The target is a peptidyl-prolyl cis-trans isomerase from Bacteroidales.

Target sequence: MSKKTEYLQKNADFLAALRKEEDIKELPCGVFYRIVAEGKGVSRQPNIRSVVSVHYTGTLINGRIFDDTRRIKCPAAFRLKDVITGWQIALPRMHVGDRWIIYIPSEAGYGKRAIGQIPGNSTLIFDVELLSIA

Starting minibinder: GKKLIYPTRVMRYLFNPEYYLKLLKEKSPEKAKKFMELFAKMEVLYKEYEKTGDDEVMEKMMEIAMQINELLAQ

The predicted pose of the binder on its target:
């Protein structure tokens, strides 16, 4: 089994095991999430045209951090129409103040192409805190 | 055109530079100037990446994004 095929299988196995966990919720396109914290009261949700402010940490299935706004103590702002498919699916279901762990299969993330230190076919794991909607 | 994918580290600086410039101006004119130099390089690479989809160009954009991370973390 090639290294590429082995990695592809490891990412698939991770998602299959994740699906069986009690506190995991499923979204379209193979996206999963886990709630870490919920915002208080009835609060706003973004839509595809929103600009959101977030803190996030992105990791691979082996625990490697590939991006981390919390380390630099500086939130990021994104237009949702510009982000990867997995975020476009997950974030509109979040409310301001929510913190989720979002699990994104490569098809909804960065795909087959390696980018920097992120191998192709990687599951992306984002710990996302939705801070505000502009 | 083809849909290009931007890693979150690149996307945040490429598509929202005014946010970071404002933050840095309040802290240090020197850091704001450095950010503008790095962003100018990022913009040149962005135009090339849109034209070519070349992985090597994206690698260069990731390196600049890392330098901006270091600038913000100081």
């Amino acid at each position: 089994m090639s290294k590429k095929t082995e990695y592809l299988q490891k990412n698939a196995d991770f998602l299959a095991a994740l699906r069986k966990e009690e506190d995991i919720k499923e979204l379209p396109c193979g996206v999963f999430y886990r709630i870490v914290a919920e915002g208080k009261g009835v609060s706003r949700q973004p839509n595809i045209r929103s600009v959101v402010s977030v803190h996030y940490t992105g990791t691979l299935i082996n625990g490697r951090i590939f991006d981390d706004t919390r380390r630099i103590k500086c939130p990021a702002a994104f237009r949702l129409k510009d982000v990867i498919t997995g975020w476009q699916i997950a974030l509109p279901r979040m409310h301001v103040g929510d913190r989720w762990i979002i699990y994104i299969p490569s098809e909804a993330g960065y795909g087959k192409r390696a980018i920097g230190q992120i191998p192709g076919n990687s599951t992306l794991i984002f710990d996302v805190e939705l801070l505000s909607i502009a | 055109g083809k849909k290009l994918i931007y890693p979150t580290r690149v996307m945040r600086y490429l598509f929202n530079p005014e946010y970071y410039l404002k933050l840095l101006k309040e802290k240090s004119p020197e850091k704001a100037k450095k950010f503008m130099e790095l962003f100018a390089k990022m913009e040149v690479l962005y135009k090339e990446y849109e034209k070519t989809g070349d992985d090597e160009v994206m690698e260069k954009m990731m390196e600049i994004a890392m330098q901006i991370n270091e600038l913000l973390a100081q």

All structures and binding outcomes here are computed predictions, and none comes from an assay.

The first mutant is Met11Leu, in the binder's first helix, where methionine rests against the target's Phe78, Asp82 and Val83. Predicted affinity increases, making this the running best. Leucine touches the same residues, and binder Arg9 gains a salt bridge to target Asp67. A less flexible side chain probably fills this largely hydrophobic spot at a lower cost.

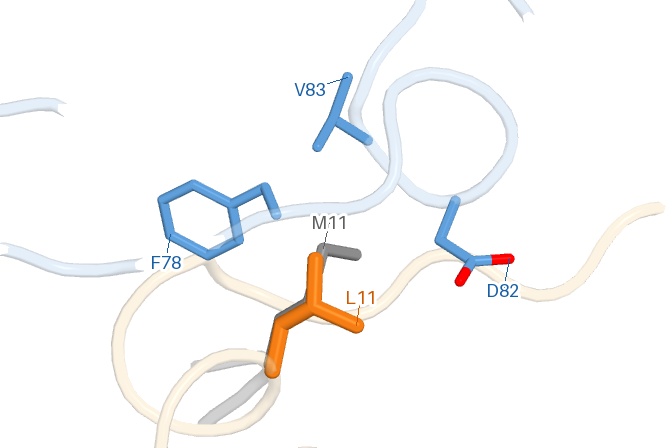
Met11Leu, with the old side chain in gray, the new one in orange, and target residues Phe78, Asp82 and Val83 in blue. In every panel, a dashed line is a polar contact in that particular model; the discussion ignores those that don't recur across predictions.

Tyr13Asn changes a residue in the same helix that only grazes the target's Ile72. The mutant scores far below the running best. It has no reliable pose on the target, which so faint a contact cannot explain; the ring may instead support the binder's own fold.

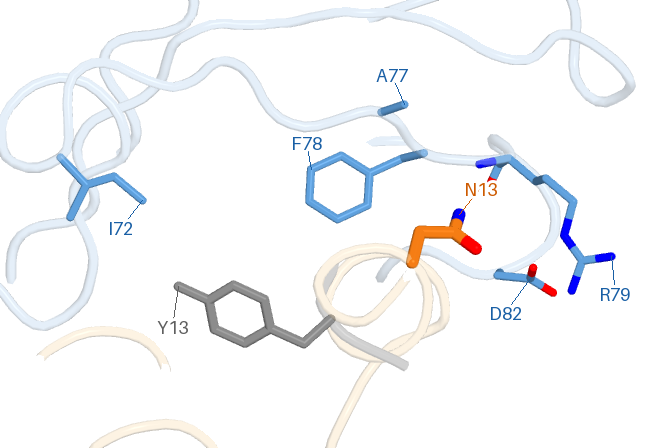
Tyr13Asn laid onto the earlier design's pose, near target Ile72, Phe78 and Arg79.

In the loop before the binder's first helix, Ile5Met replaces a side chain that leans on target Tyr110. The modelled interaction gets much weaker. Methionine still reaches Tyr110, but the binder shifts, losing contacts with the target's Gly116 and Ile72. Isoleucine's particular shape may be what holds this loop in position.

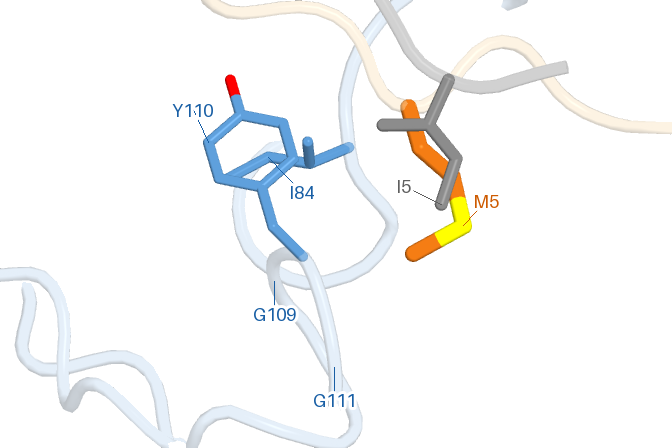
Ile5Met beside target Ile84, Gly109, Tyr110 and Gly111.

Pro7Ser alters the same loop, where proline nestles against the target's Tyr110 and Ile115. Predicted affinity decreases sharply. Serine hardly reaches either, the pose moves, and binder Arg9 loses its salt bridge. Proline likely supplies both a nonpolar surface and a stiff backbone just ahead of the helix.

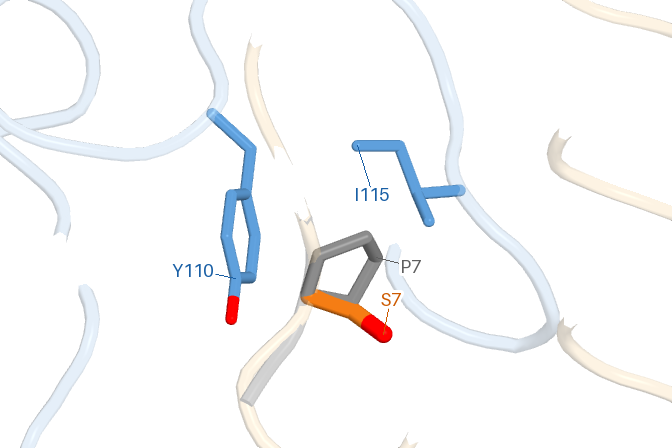
Pro7Ser with target Tyr110 and Ile115.

Lys3Arg keeps the positive charge at a loop position that brushes the target's Lys81, Val83 and Gln88. The change is expected to reduce affinity greatly. Arginine skims target Asp82 and Val83 in a shifted pose, but these light contacts do not account for the size of the loss.

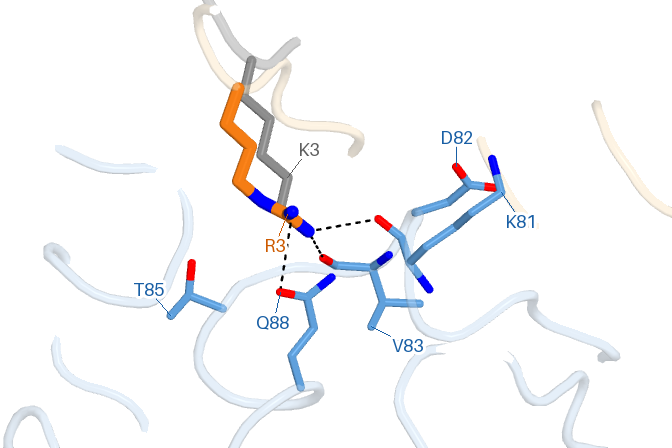
Lys3Arg near target Lys81, Asp82, Val83 and Gln88.

In the binder's fourth helix, Met62Arg puts a charge where methionine lies against target Ile115. This mutant scores far below the running best. Arginine only just reaches target Gly116, and the binder moves, giving up contacts made by its Pro7, Thr8 and Glu59. A charged group is probably a poor partner for the hydrophobic Ile115.

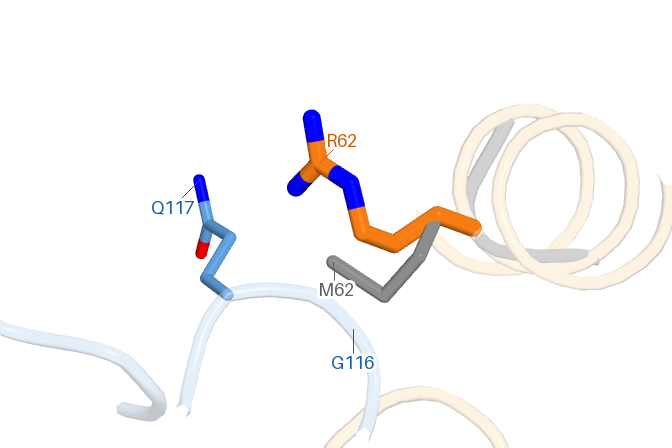
Met62Arg near target Gly116 and Gln117, with the old binder laid onto the new pose.

One turn away, Glu59Lys reverses the charge of a side chain that hydrogen-bonds to the backbone of target Gly116. Predicted affinity decreases. Lysine finds no lasting contact with the target, presumably because it cannot accept a hydrogen bond from a backbone NH as a carboxylate can.

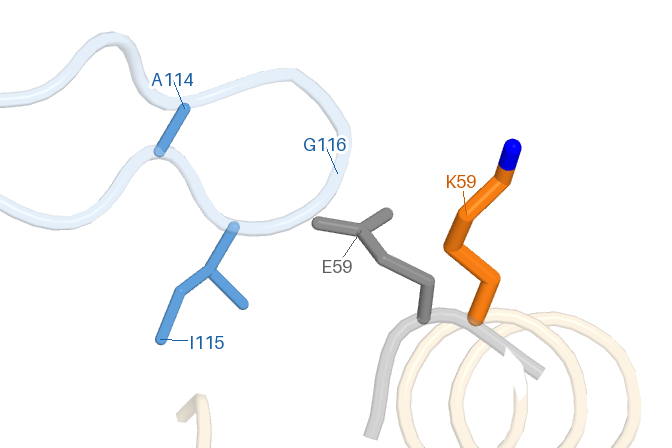
Glu59Lys alongside target Ala114, Ile115 and Gly116.

Ile5Trp brings a large ring to the binder position that touches target Tyr110. The modelled interaction becomes far weaker. Tryptophan settles on the target's Ile84 and Thr85 instead, and added packing by binder Phe15 and Met58 does not compensate. The ring seems too bulky for isoleucine's place.

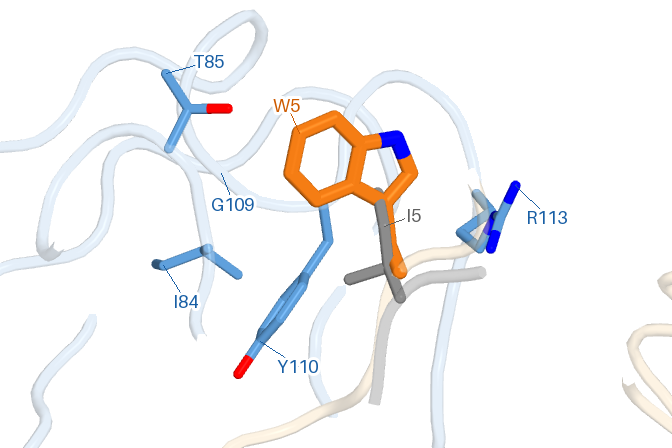
Ile5Trp among target Ile84, Thr85 and Tyr110.

Ile5Val shortens that same partner of target Tyr110 by one carbon. Predicted affinity decreases steeply. Valine keeps the contact, but binder Pro7 comes away from Tyr110 and binder Met62 from target Ile115. Together with methionine and tryptophan, this suggests that the position needs both isoleucine's size and its branching.

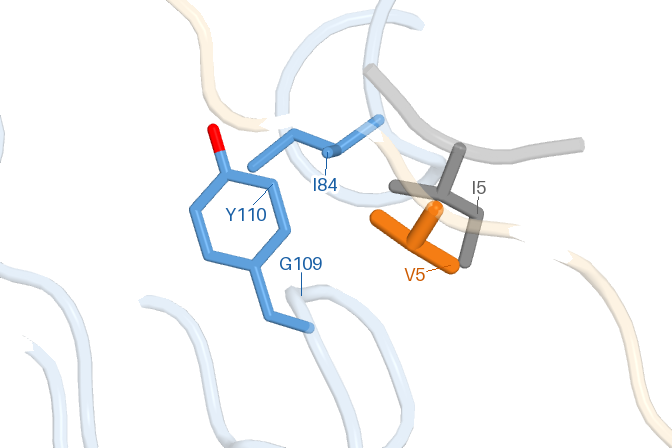
Ile5Val next to target Ile84, Gly109 and Tyr110.

Met58Tyr replaces a fourth-helix residue in light contact with target Ile115. It scores far below the running best. The binder adopts a different pose, with tyrosine lying on the target's Arg79 and hydrogen-bonding to its Asp82. The rigid ring may not fit the original arrangement, and new contacts need not mean a better interface.

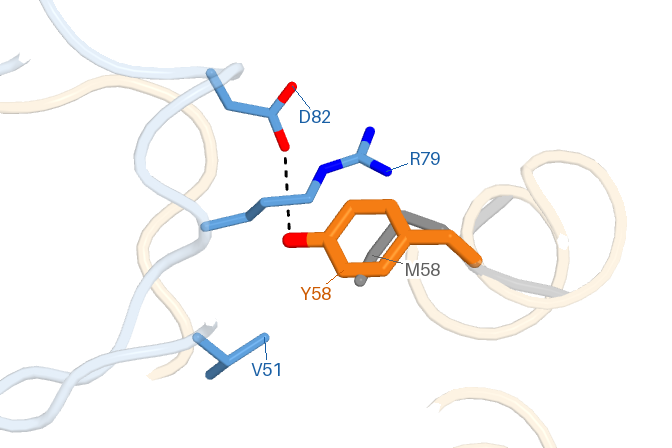
Met58Tyr with target Val51, Arg79 and Asp82, the old binder laid onto the new pose.

Lys3Tyr swaps in an aromatic ring where lysine grazes the target's Lys81, Val83 and Gln88. The modelled interaction weakens greatly. Tyrosine holds no steady contact, the pose shifts, and binder Leu72 leaves target Ile72. As with arginine, the contacts do not reveal why lysine is preferred.

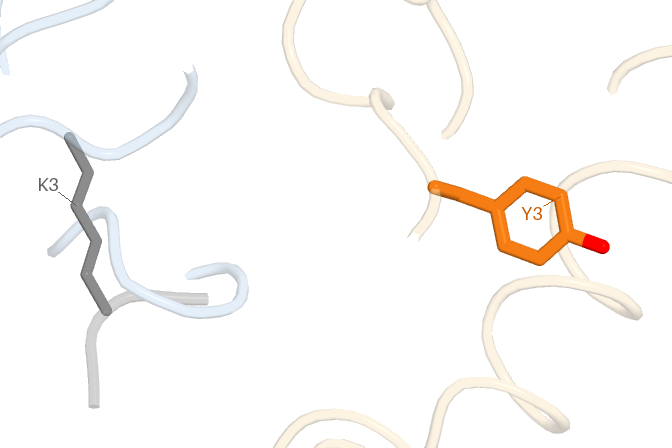
Lys3Tyr, with the old binder laid onto the new pose and no target residue close enough to draw.

Arg12Phe changes a first-helix residue that forms a salt bridge with target Asp67, hydrogen-bonds to target Tyr56, and lies across the target's Ala76 and Phe78. It is expected to reduce affinity severely. No dependable binding pose emerges, probably because phenylalanine can replace neither polar interaction and is stiffer than arginine's slender chain.

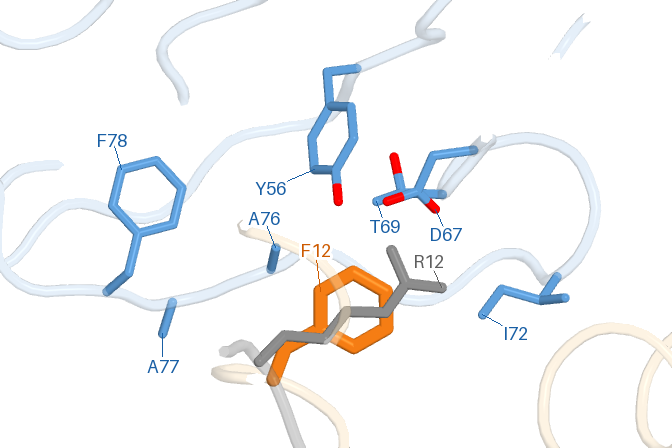
Arg12Phe with target Tyr56, Asp67, Ala76 and Phe78.

Thr8Leu sits at the start of that helix, where threonine hydrogen-bonds to the target's Tyr56 and Asp67 and touches the rings of its Tyr56, Phe78 and Trp87. The modelled interaction gets stronger, and the change joins Met11Leu in the running best. Leucine contacts those rings plus target Val83 and Phe126, while its backbone keeps a hydrogen bond to target Tyr110. Binder Phe15 also settles onto the target's Val51, Ala77 and Phe78. Filling this aromatic pocket appears to be worth more than the hydroxyl's hydrogen bonds.

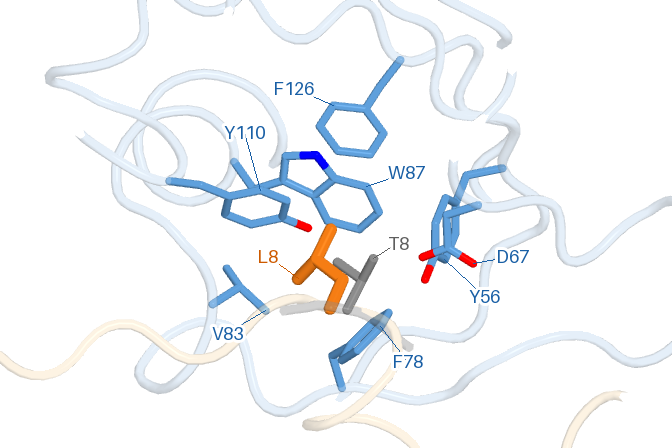
Thr8Leu surrounded by target Tyr56, Phe78, Val83, Trp87 and Phe126.

Pro7Leu places a larger hydrophobic residue where proline meets the target's Tyr110 and Ile115. Predicted affinity decreases by a wide margin. The binder can no longer be placed with confidence. Since serine also fares badly, proline's compact ring and fixed backbone probably matter more than hydrophobicity alone.

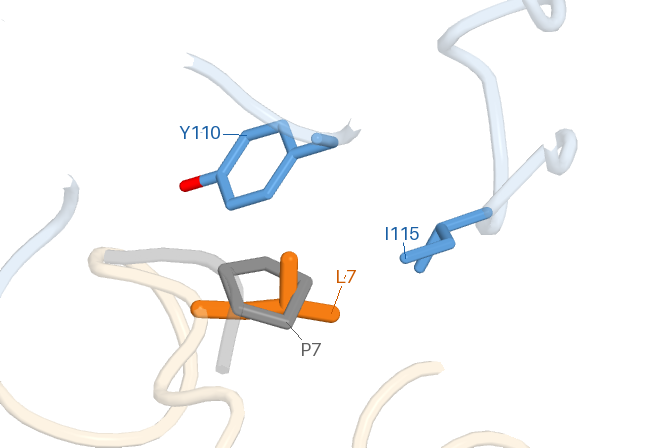
Pro7Leu beside target Tyr110 and Ile115.

Arg9Tyr alters a first-helix residue that rests on target Asp67 and hydrogen-bonds to it through its own backbone. The mutant scores level with the running best and is not kept. Tyrosine preserves both contacts, which may explain the tolerance: a backbone hydrogen bond does not call for a particular side chain.

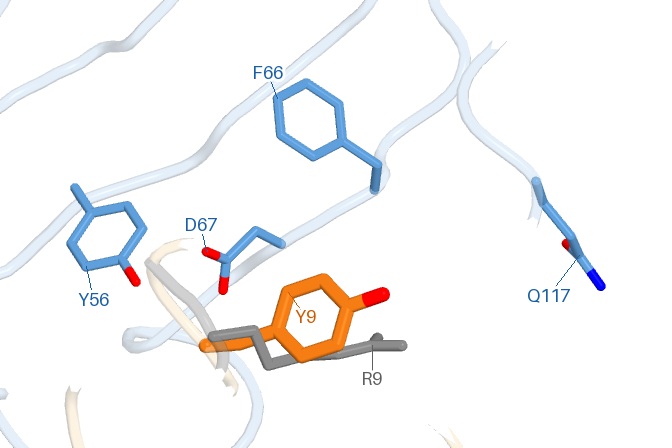
Arg9Tyr near target Tyr56, Phe66, Asp67 and Gln117.

Asn69Asp adds a negative charge to the binder's fourth helix, where asparagine lightly touches target Ile72. The change is expected to enhance affinity and is carried into the running best. Aspartate sits more firmly on Ile72, and binder Met58 and Glu59 gain packing against target Ile115. It also lies near the like charge of target Asp67, so snugger seating of the helix may outweigh some repulsion.

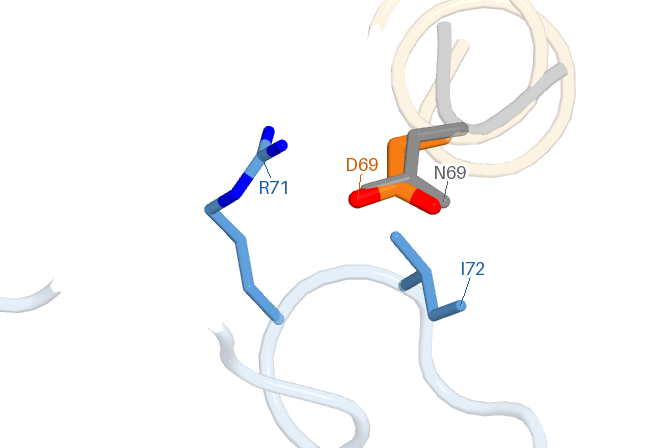
Asn69Asp with target Arg71 and Ile72.

Glu59Asp shortens the binder side chain that touches target Ile115 and hydrogen-bonds to the backbone of target Gly116. Predicted affinity is essentially unchanged, so glutamate stays. Aspartate retains the hydrogen bond, although binder positions 58, 59 and 62 lose their packing on Ile115. Set beside the lysine mutant, this points to the carboxylate as the useful feature.

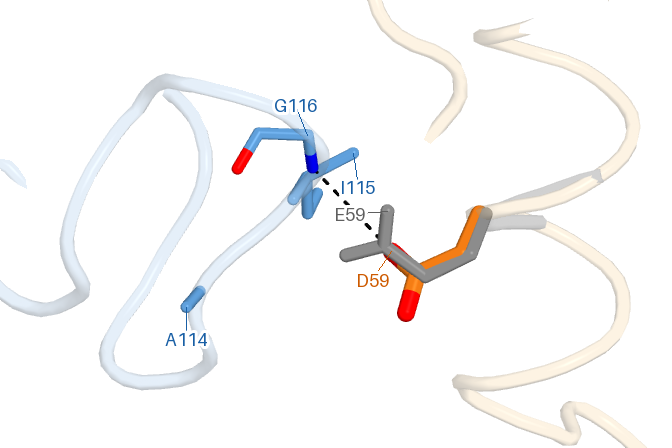
Glu59Asp next to target Ala114, Ile115 and Gly116.

Arg12Thr puts a small polar residue in place of the arginine that bonds with the target's Tyr56 and Asp67 and covers its Ala76 and Phe78. The modelled interaction gets weaker, and arginine remains. Threonine keeps the packing and finds a hydrogen bond to the backbone of target Ala77, but both original polar links vanish, as does binder Arg9's backbone bond to Asp67. As with phenylalanine, the likely cause is the loss of arginine's long reach and charged tip.

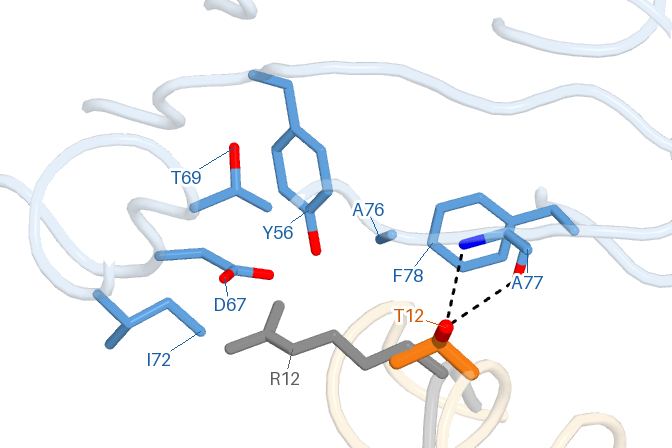
Arg12Thr among target Tyr56, Asp67, Ala76, Ala77 and Phe78.

The best design overall is Met11Leu + Thr8Leu + Asn69Asp, with a predicted affinity far above that of the start.

Final sequence: GKKLIYPLRVLRYLFNPEYYLKLLKEKSPEKAKKFMELFAKMEVLYKEYEKTGDDEVMEKMMEIAMQIDELLAQ

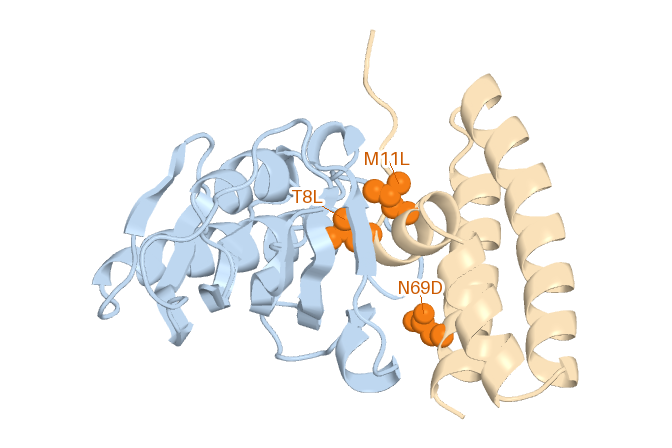
The whole final complex, with the target in pale blue, the binder in pale orange and the side chains that differ from the start as orange spheres.

Against this target, the predictions favor a first helix that combines hydrophobic packing with a charged anchor. Binder Leu8 fills the pocket lined by the target's Tyr56, Phe78, Val83, Trp87 and Phe126, while binder Leu11 and Phe15 cover the surface around Phe78. Binder position 12 does best as arginine, reaching target Asp67 and Tyr56, whereas position 9 accepts arginine or tyrosine. In the preceding loop, the preferred partners for target Tyr110 are the binder's Ile5 and Pro7.

Along the binder's fourth helix, the predictions favor methionines at 58 and 62 against target Ile115, either acidic residue at 59 for the backbone of target Gly116, and aspartate over asparagine at 69 beside target Ile72. They argue against a positive charge at binder position 59 or 62, a tyrosine at 58, and reshaping positions 5 and 7. They also favor leaving the binder's Lys3 and Tyr13 alone, even though both make only faint contact with the target.